# Substitutions in a nanobody designed against a bacterial PilZ domain-containing protein

## The starting design and its pose

The target is a bacterial PilZ domain-containing protein, possibly represented here by one domain, and the binder is a 122-residue nanobody (VHH). All structures and outcomes described are computed, and none comes from an experiment.

Target sequence: MHFVKLRLRHNSIRMRLTRPEVEALASGTAVEESVAFGPGAEAVLAYGIECSDEASAADARFAGNRVVVSLPRTAAVHWAAGDEVSIEFTKMVGDGAELRVLIEKDFACLNPRRGEDEADMFPNPNAGTEC

Starting nanobody sequence: QVQLVESGGGLVQAGGSLRLSCAASGRTFLINYMGWFRQAPGKERDIVAAIQIADGDTYYADSVKGRFTISRDNAKNTVYLQMNSLKPEDTAVYYCNAQRLTYSGSSDRNSWGQGTQVTVSS

A model of the two together, with the target as the first chain:
Amino acid sequence: MHFVKLRLRHNSIRMRLTRPEVEALASGTAVEESVAFGPGAEAVLAYGIECSDEASAADARFAGNRVVVSLPRTAAVHWAAGDEVSIEFTKMVGDGAELRVLIEKDFACLNPRRGEDEADMFPNPNAGTEC
Amino acid sequence: QVQLVESGGGLVQAGGSLRLSCAASGRTFLINYMGWFRQAPGKERDIVAAIQIADGDTYYADSVKGRFTISRDNAKNTVYLQMNSLKPEDTAVYYCNAQRLTYSGSSDRNSWGQGTQVTVSS
């Protein structure tokens, strides 16, 4: 099971998408996940990414408990079809501050099996990277 | 892949006005914001004003607030800098800038115009 991963740090957003999610994005399907802190809708944080032909520029917005990154469709399609790992852009957020946004393709990693020594399998080239 | 062409510079008396234009062409969907920088002789290139393409939010350096206005014509991928109440200290080469979305750690997110001279005489 794979989910969009979100990291917020130092006025920056990082989202990591699995291959199916990158393909969905490029086809025009929004990709969204949520975190529930309680039973009401007001206690749910949603986060995701979308693209459209109508978007004139990349953007990142927060409204209604939703963090949404939006891309021009051509930028998303180019990225999904190519070998580039990431997209990066910046948004001005007032008083000279910037929000940095990084969108990356997420590589699957192997989960250790119980009772087996995973060290004898092919080494993960990114050995410190979590799934 | 993004080209920027400035126009509108020139010589003007203190207290006067000028309007600079910058037209973007090429892969303009990459542009996230556009703006103006200026460089006086012997000085570093400093930001003057910027406008965010997605929502139209603007930024101004303190030295130009209330005197300069940046605006954008969405249909023509063009930004304007209306410069009012010009002072001799505003004399500089003005450069159009576009900051772009980048892929996989591209080293330069900025596109620059050739610059246009603004000279404010006392």

Residues are numbered sequentially along each chain, not by an antibody scheme.

The binder's CDR3 runs alongside a target strand, with T102 and S104 forming backbone hydrogen bonds to target E88 and S86. Between them, Y103 reaches target H78, W79, E84 and I87. In CDR1, F29 rests on helical target residues T74 and A75, while Y33 lies against target M92. CDR2 spans target A57, D59, K91 and M92.

Each step makes substitutions in the template, the best design so far, and is compared with it. Substitutions always refer to the binder.

## CDR2 beside target D59

Step 1. Once A54Y is adopted, the binder is predicted to bind far more loosely. The original alanine sits against target D59, and the variant has no reliable pose. A tyrosine ring may be too large for a space that a methyl group fills.

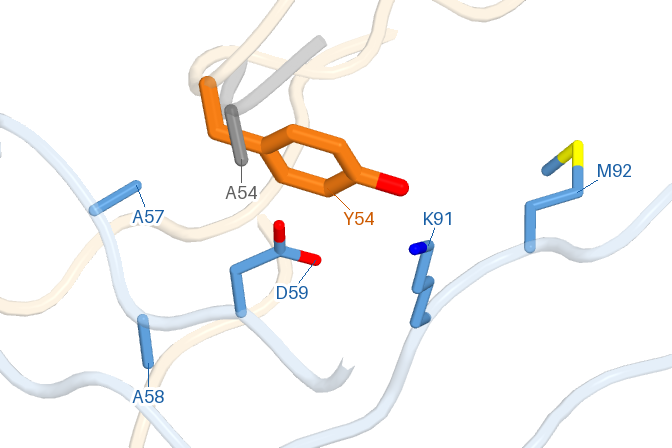
A54Y near target A57, A58, D59, K91 and M92, with the old side chain in gray, the new one in orange and target residues in blue. The close-ups each come from a single predicted structure, whose polar contacts are dashed; the discussion ignores those that don't recur across predictions.

Step 2. The model suggests that A54N+T102H leaves affinity much lower than before. Again no dependable pose emerges. Asparagine could crowd target D59, or histidine could disturb the backbone pairing of position 102 with target E88; the pair does not distinguish these possibilities.

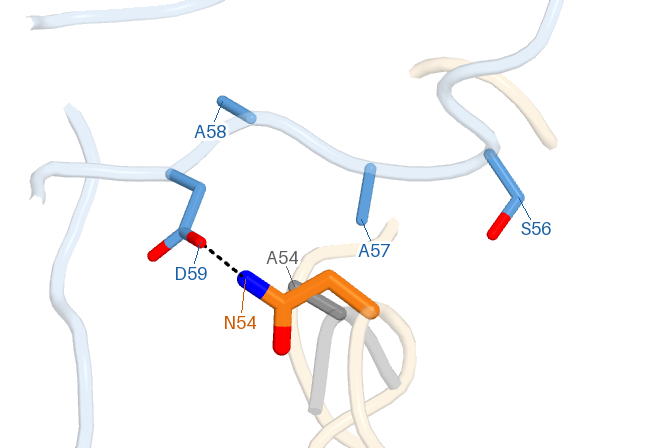
A54N beside target S56, A57, A58 and D59.

## CDR1 and the target's strand edge

Step 3. After Y33F+S106D, the binder is expected to bind more tightly. F33 stays against target M92, a suitable partner for a nonpolar ring, but gives up the tyrosine's hydrogen bond to target E98. Position 106 has no stable target contact either way. Elsewhere, binder D55 no longer sits close to the like-charged target D59, and binder S104 shifts its packing from target E84 to S86. Neither substitution can be credited alone, and both enter the template.

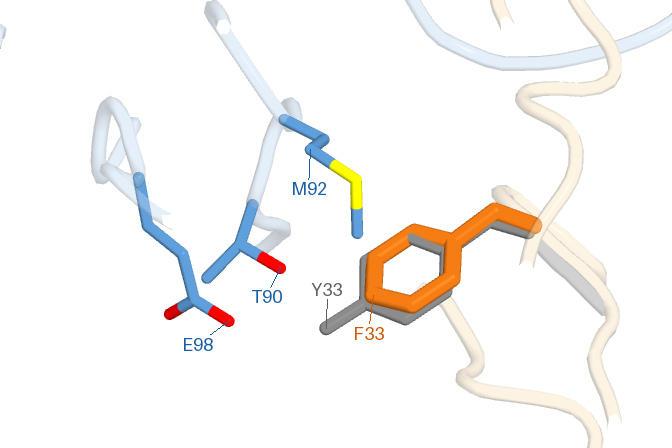
Y33F with target T90, M92 and E98.

Step 4. If N32F+S104Q were made, modelled binding would probably be about unchanged. F32 adds target T90 to the existing contact with F89, and Q104 keeps the backbone pairing with target S86 and a hydrogen bond to V85. However, binder L101 leaves target F89, and binder D55 approaches target D59 again. Gains and losses may cancel, and the template stays.

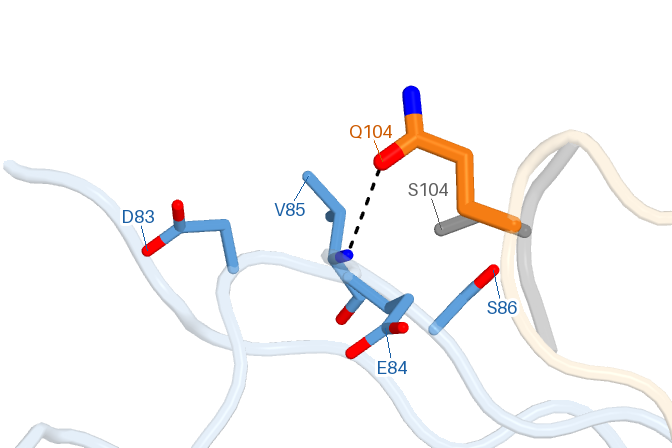
S104Q alongside target D83, E84, V85 and S86.

Step 5. The binder carrying S104I greatly underperforms the template in predicted binding. Serine hydrogen-bonds to the backbone of target V85 and S86, whereas the isoleucine variant cannot be placed with confidence. A branched, nonpolar side chain seems ill suited to this polar edge.

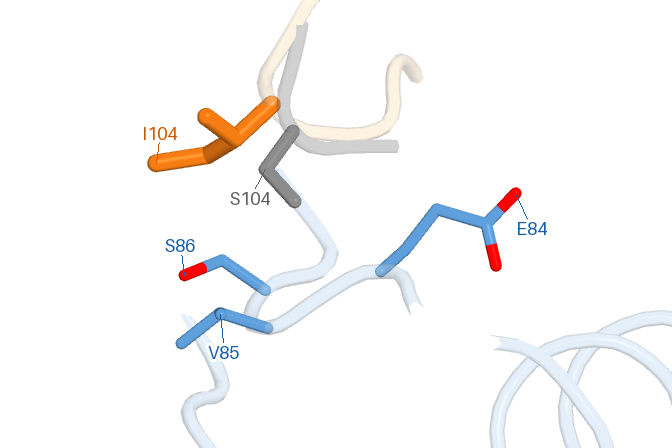
S104I next to target E84, V85 and S86.

## The helical patch and the surface around target M92

Step 6. The F29S+Q52E change severely hurts predicted binding. No trustworthy pose remains. Serine removes the ring that covers target T74 and A75, while glutamate puts a charge where glutamine meets target K91 and the M92 backbone. Either could contribute.

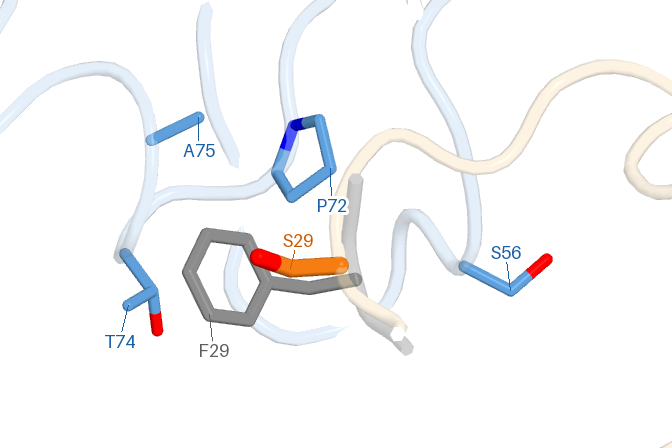
F29S near target S56, P72, T74 and A75, with the variant superimposed on the earlier design's pose.

Step 7. With F33S+Y103F adopted, the binder is predicted to bind about as before. S33 loses contact with target M92. F103 still lies among target H78, W79, E84 and I87, but has no hydroxyl to bond to the A75 backbone. Binder L101 also slips off target F89. The contacts do not explain why these losses cost so little, and the pair is not retained.

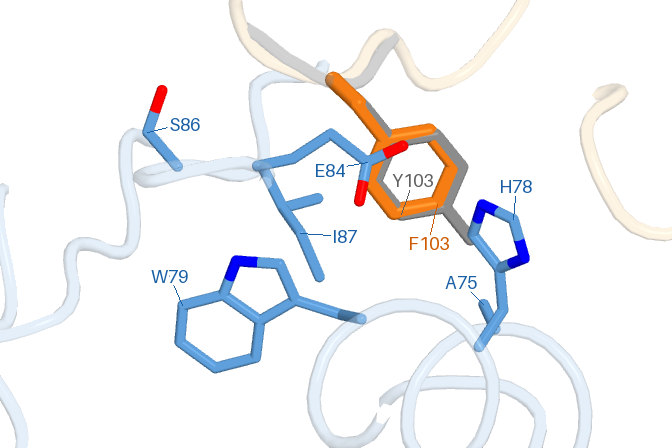
Y103F among target A75, H78, W79, E84, S86 and I87.

Step 8. Modelling suggests that A50V leaves affinity far lower than before. This CDR2 alanine meets target M92 in the starting pose, and valine yields no reliable pose. Since both side chains are nonpolar, the added bulk is the likelier problem.

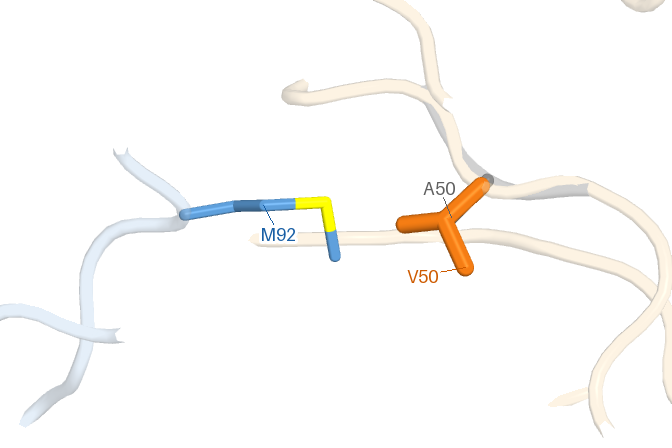
A50V beside target M92, with the variant superimposed on the earlier design's pose.

Step 9. After Y103F alone, the binder is expected to bind more loosely. The ring keeps its neighbours, but the hydrogen bond to the target A75 backbone disappears, as does the packing of binder S104 against target S86. The hydroxyl therefore appears useful, although its loss carries no net penalty alongside F33S in step 7, for reasons that remain unclear.

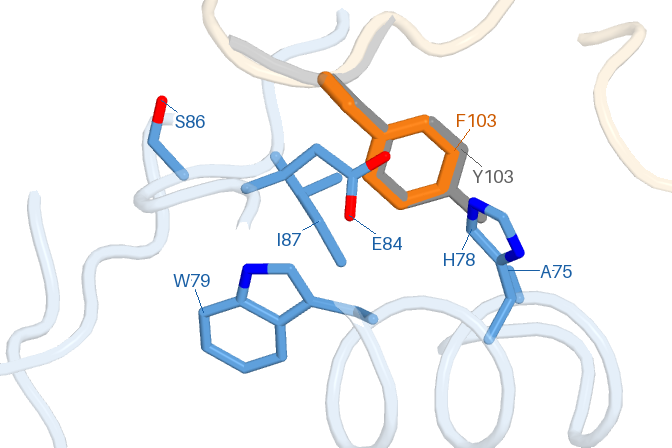
Y103F with target A75, H78, W79, E84, S86 and I87.

## CDR1 and the target's S56 to A58 loop

Step 10. If F29Y+I31F were made, predicted binding would be compromised. Y29 does not hold the contact with target T74 and A75, and F31, like isoleucine, only grazes target S56 and A57. Binder D55 also nears target D59. The added bulk gains no new contact and may displace CDR1.

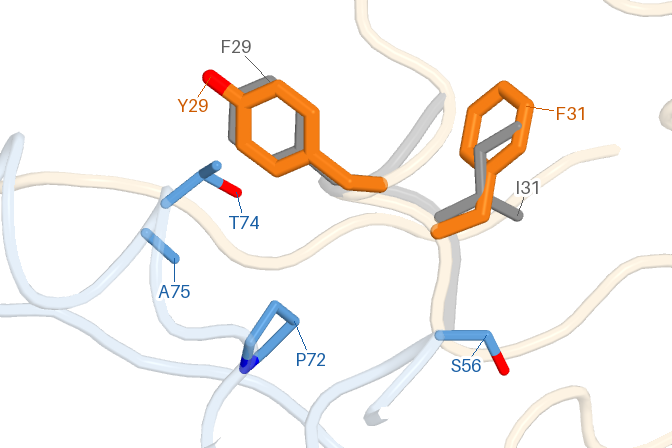
F29Y+I31F near target S56, P72, T74 and A75.

Step 11. The binder carrying N32Q outperforms the template in predicted binding. Glutamine keeps the contact with target F89, and also rests against target A58 and hydrogen-bonds to its backbone. The extra methylene plausibly brings the amide within reach of this loop. Binder I53 gains contact with target S56 as well. N32Q joins Y33F+S106D in the template.

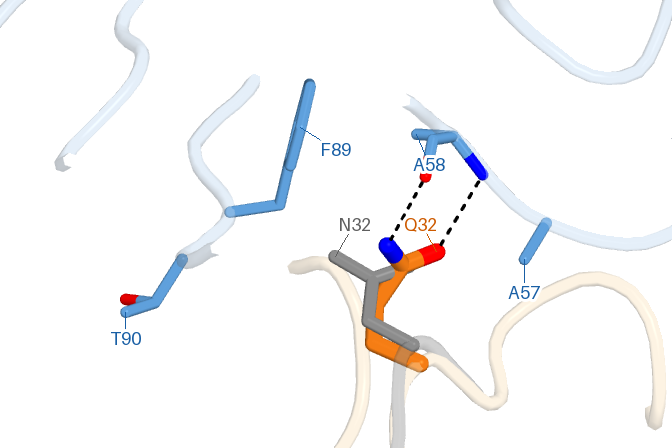
N32Q with target A57, A58, F89 and T90.

## Target K91, M92 and the CDR3 pairing

Step 12. The F33T+Q52E change hurts modelled binding. F33 touches target K91 and M92 in this template, and threonine holds neither. E52 keeps the contact with K91 and the hydrogen bond to the M92 backbone, while binder D55 gains a salt bridge to K91 but approaches target D59. Losing the ring may matter, though step 7 tolerates that loss. The surviving pose hints that F29S is the more disruptive substitution in step 6.

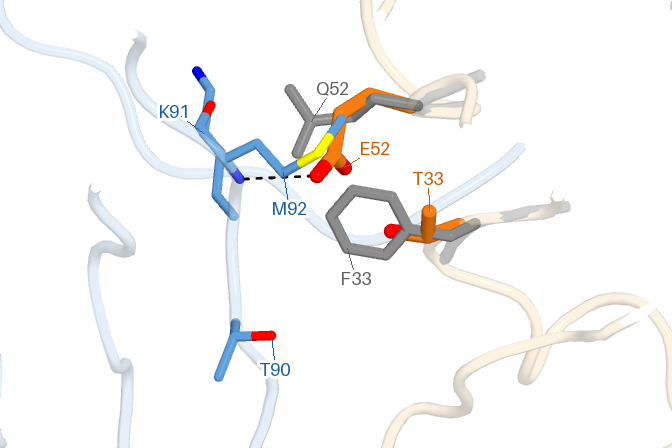
F33T+Q52E near target T90, K91 and M92.

Step 13. Once L101H+T102E is adopted, the binder is predicted to bind much more loosely. The variant has no dependable pose. Histidine brings polarity to the leucine's hydrophobic contact with target I87 and F89, and glutamate places a negative charge opposite target E88. Both are plausible liabilities.

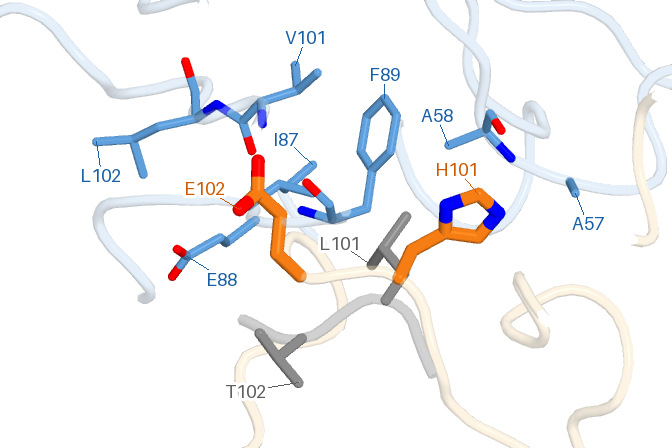
L101H+T102E near target A57, A58, I87, E88, F89, V101 and L102, with the variant superimposed on the earlier design's pose.

Step 14. The model suggests that T102L+Y103L lowers affinity. L102 preserves the backbone pairing with target E88, which does not require threonine. L103 still meets target W79, E84 and I87, but loses H78 and the hydrogen bond to A75, and binder L101 leaves target F89. Leucine probably lacks the reach of tyrosine, although its effect is not isolated.

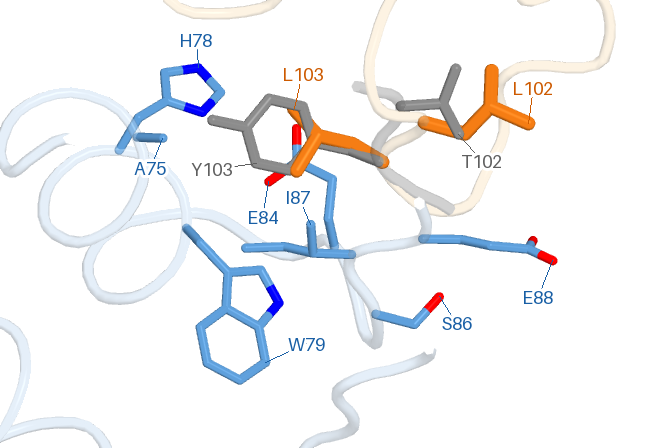
T102L+Y103L with target A75, H78, W79, E84, S86, I87 and E88.

Step 15. After Q52N+S104T, the binder is expected to bind far more loosely. The shorter N52 keeps its hydrogen bond to the target M92 backbone but loses K91. T104 only brushes target E84 and S86, and the serine's hydrogen bonds vanish. Gains elsewhere, including a salt bridge from binder D55 to target K91, do not compensate. Threonine shares isoleucine's branching near the backbone, which may fit poorly here.

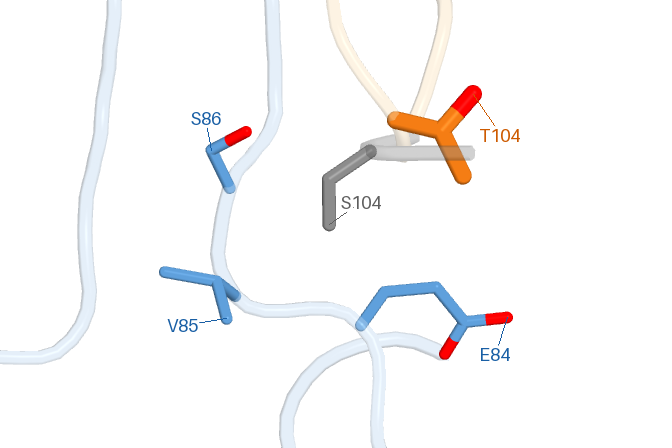
S104T beside target E84, V85 and S86.

Step 16. If F33H+A54E were made, predicted binding would be severely compromised. No pose is reliable. Histidine makes the ring against target M92 more polar, and glutamate adds bulk and like charge beside target D59. The result fits steps 1 and 2, which also enlarge position 54, but F33H may contribute.

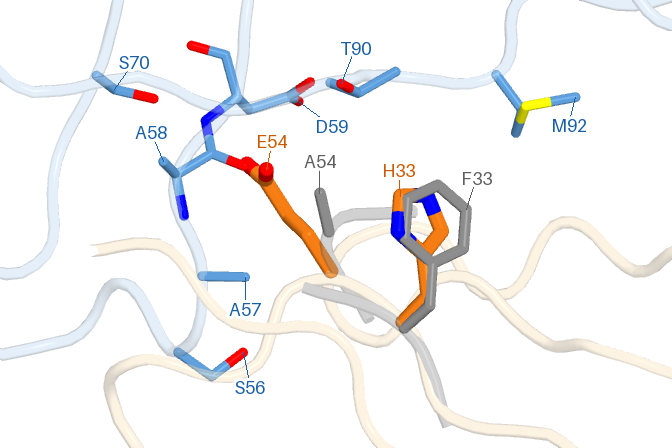
F33H+A54E near target S56, A57, A58, D59, S70, T90 and M92, with the variant superimposed on the earlier design's pose.

## The flanks of the site

Step 17. The binder carrying F29Y+Q99R outperforms the template in computed binding. Binder Q99 has no stable target contact in this template, whereas the longer, positive arginine forms a salt bridge with target E98. Y29 stays on target T74 and A75, unlike in step 10, so its placement seems to depend on context. The salt bridge is a plausible source of the gain, though it is not tested alone. Both substitutions enter the template.

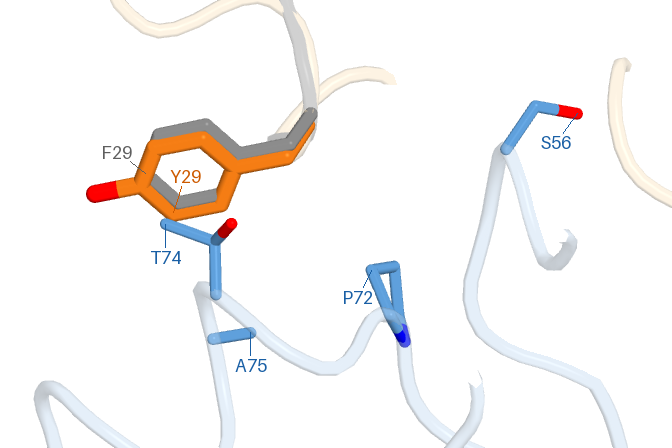
F29Y with target S56, P72, T74 and A75.

Step 18. The S104Y change hurts predicted binding. Tyrosine makes only glancing contact with target E84 and S86, and the hydrogen bonds to V85 and S86 are lost. The ring probably keeps the two backbones apart. The template is unchanged.

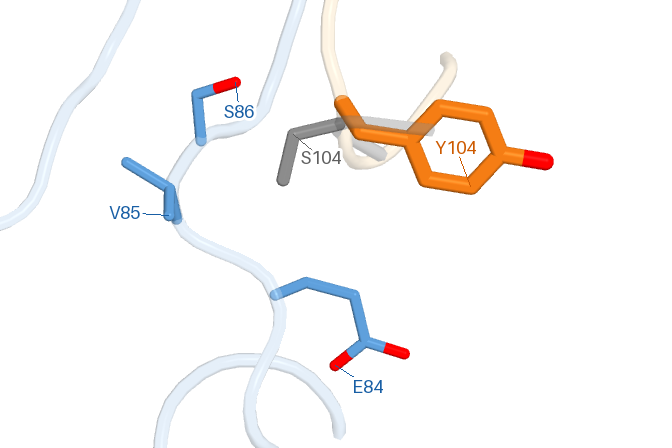
S104Y next to target E84, V85 and S86.

## The complete interface

The best design is the template from step 17, carrying F29Y+N32Q+Y33F+Q99R+S106D. It is predicted to bind far better than the starting design, and its interface is modelled with confidence.

Final nanobody sequence: QVQLVESGGGLVQAGGSLRLSCAASGRTYLIQFMGWFRQAPGKERDIVAAIQIADGDTYYADSVKGRFTISRDNAKNTVYLQMNSLKPEDTAVYYCNARRLTYSGDSDRNSWGQGTQVTVSS

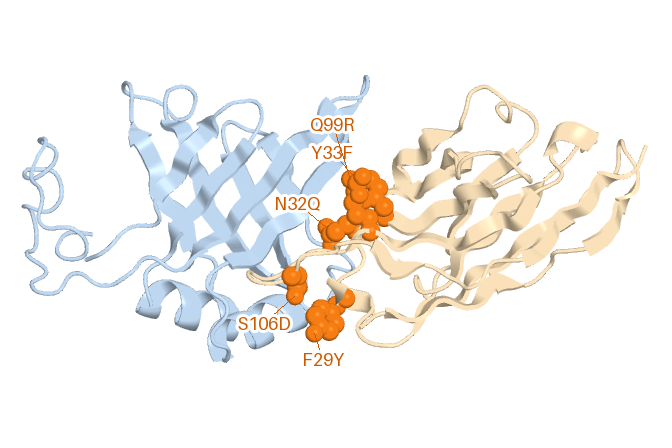
The whole final complex, with the target in pale blue, the binder in pale orange and side chains that differ from the start as orange spheres.

The predictions favor a CDR3 that pairs its backbone with target S86 and E88. Along it, they favor a hydrophobic L101 against target I87 and F89, and a tyrosine at 103 whose ring meets target H78 and W79 while its hydroxyl reaches A75. Position 104 suits a small, polar serine, with glutamine tolerated in one combination.

Around this core, the preferred binder has an aromatic ring at 29 over target T74 and A75, a glutamine at 32 long enough to reach the target A58 backbone, and an arginine at 99 opposite target E98. Of these, only the glutamine's benefit is isolated. Binder F33 and Q52 meet target M92 and K91, although the evidence for needing a ring at 33 is mixed.

The predictions disfavor enlarging binder A50 or A54, placing isoleucine, threonine or tyrosine at 104, and replacing Y103. Paired substitutions also suggest, less firmly, avoiding a small residue at 29, a polar one at 101, and negative charge facing target D59 or E88.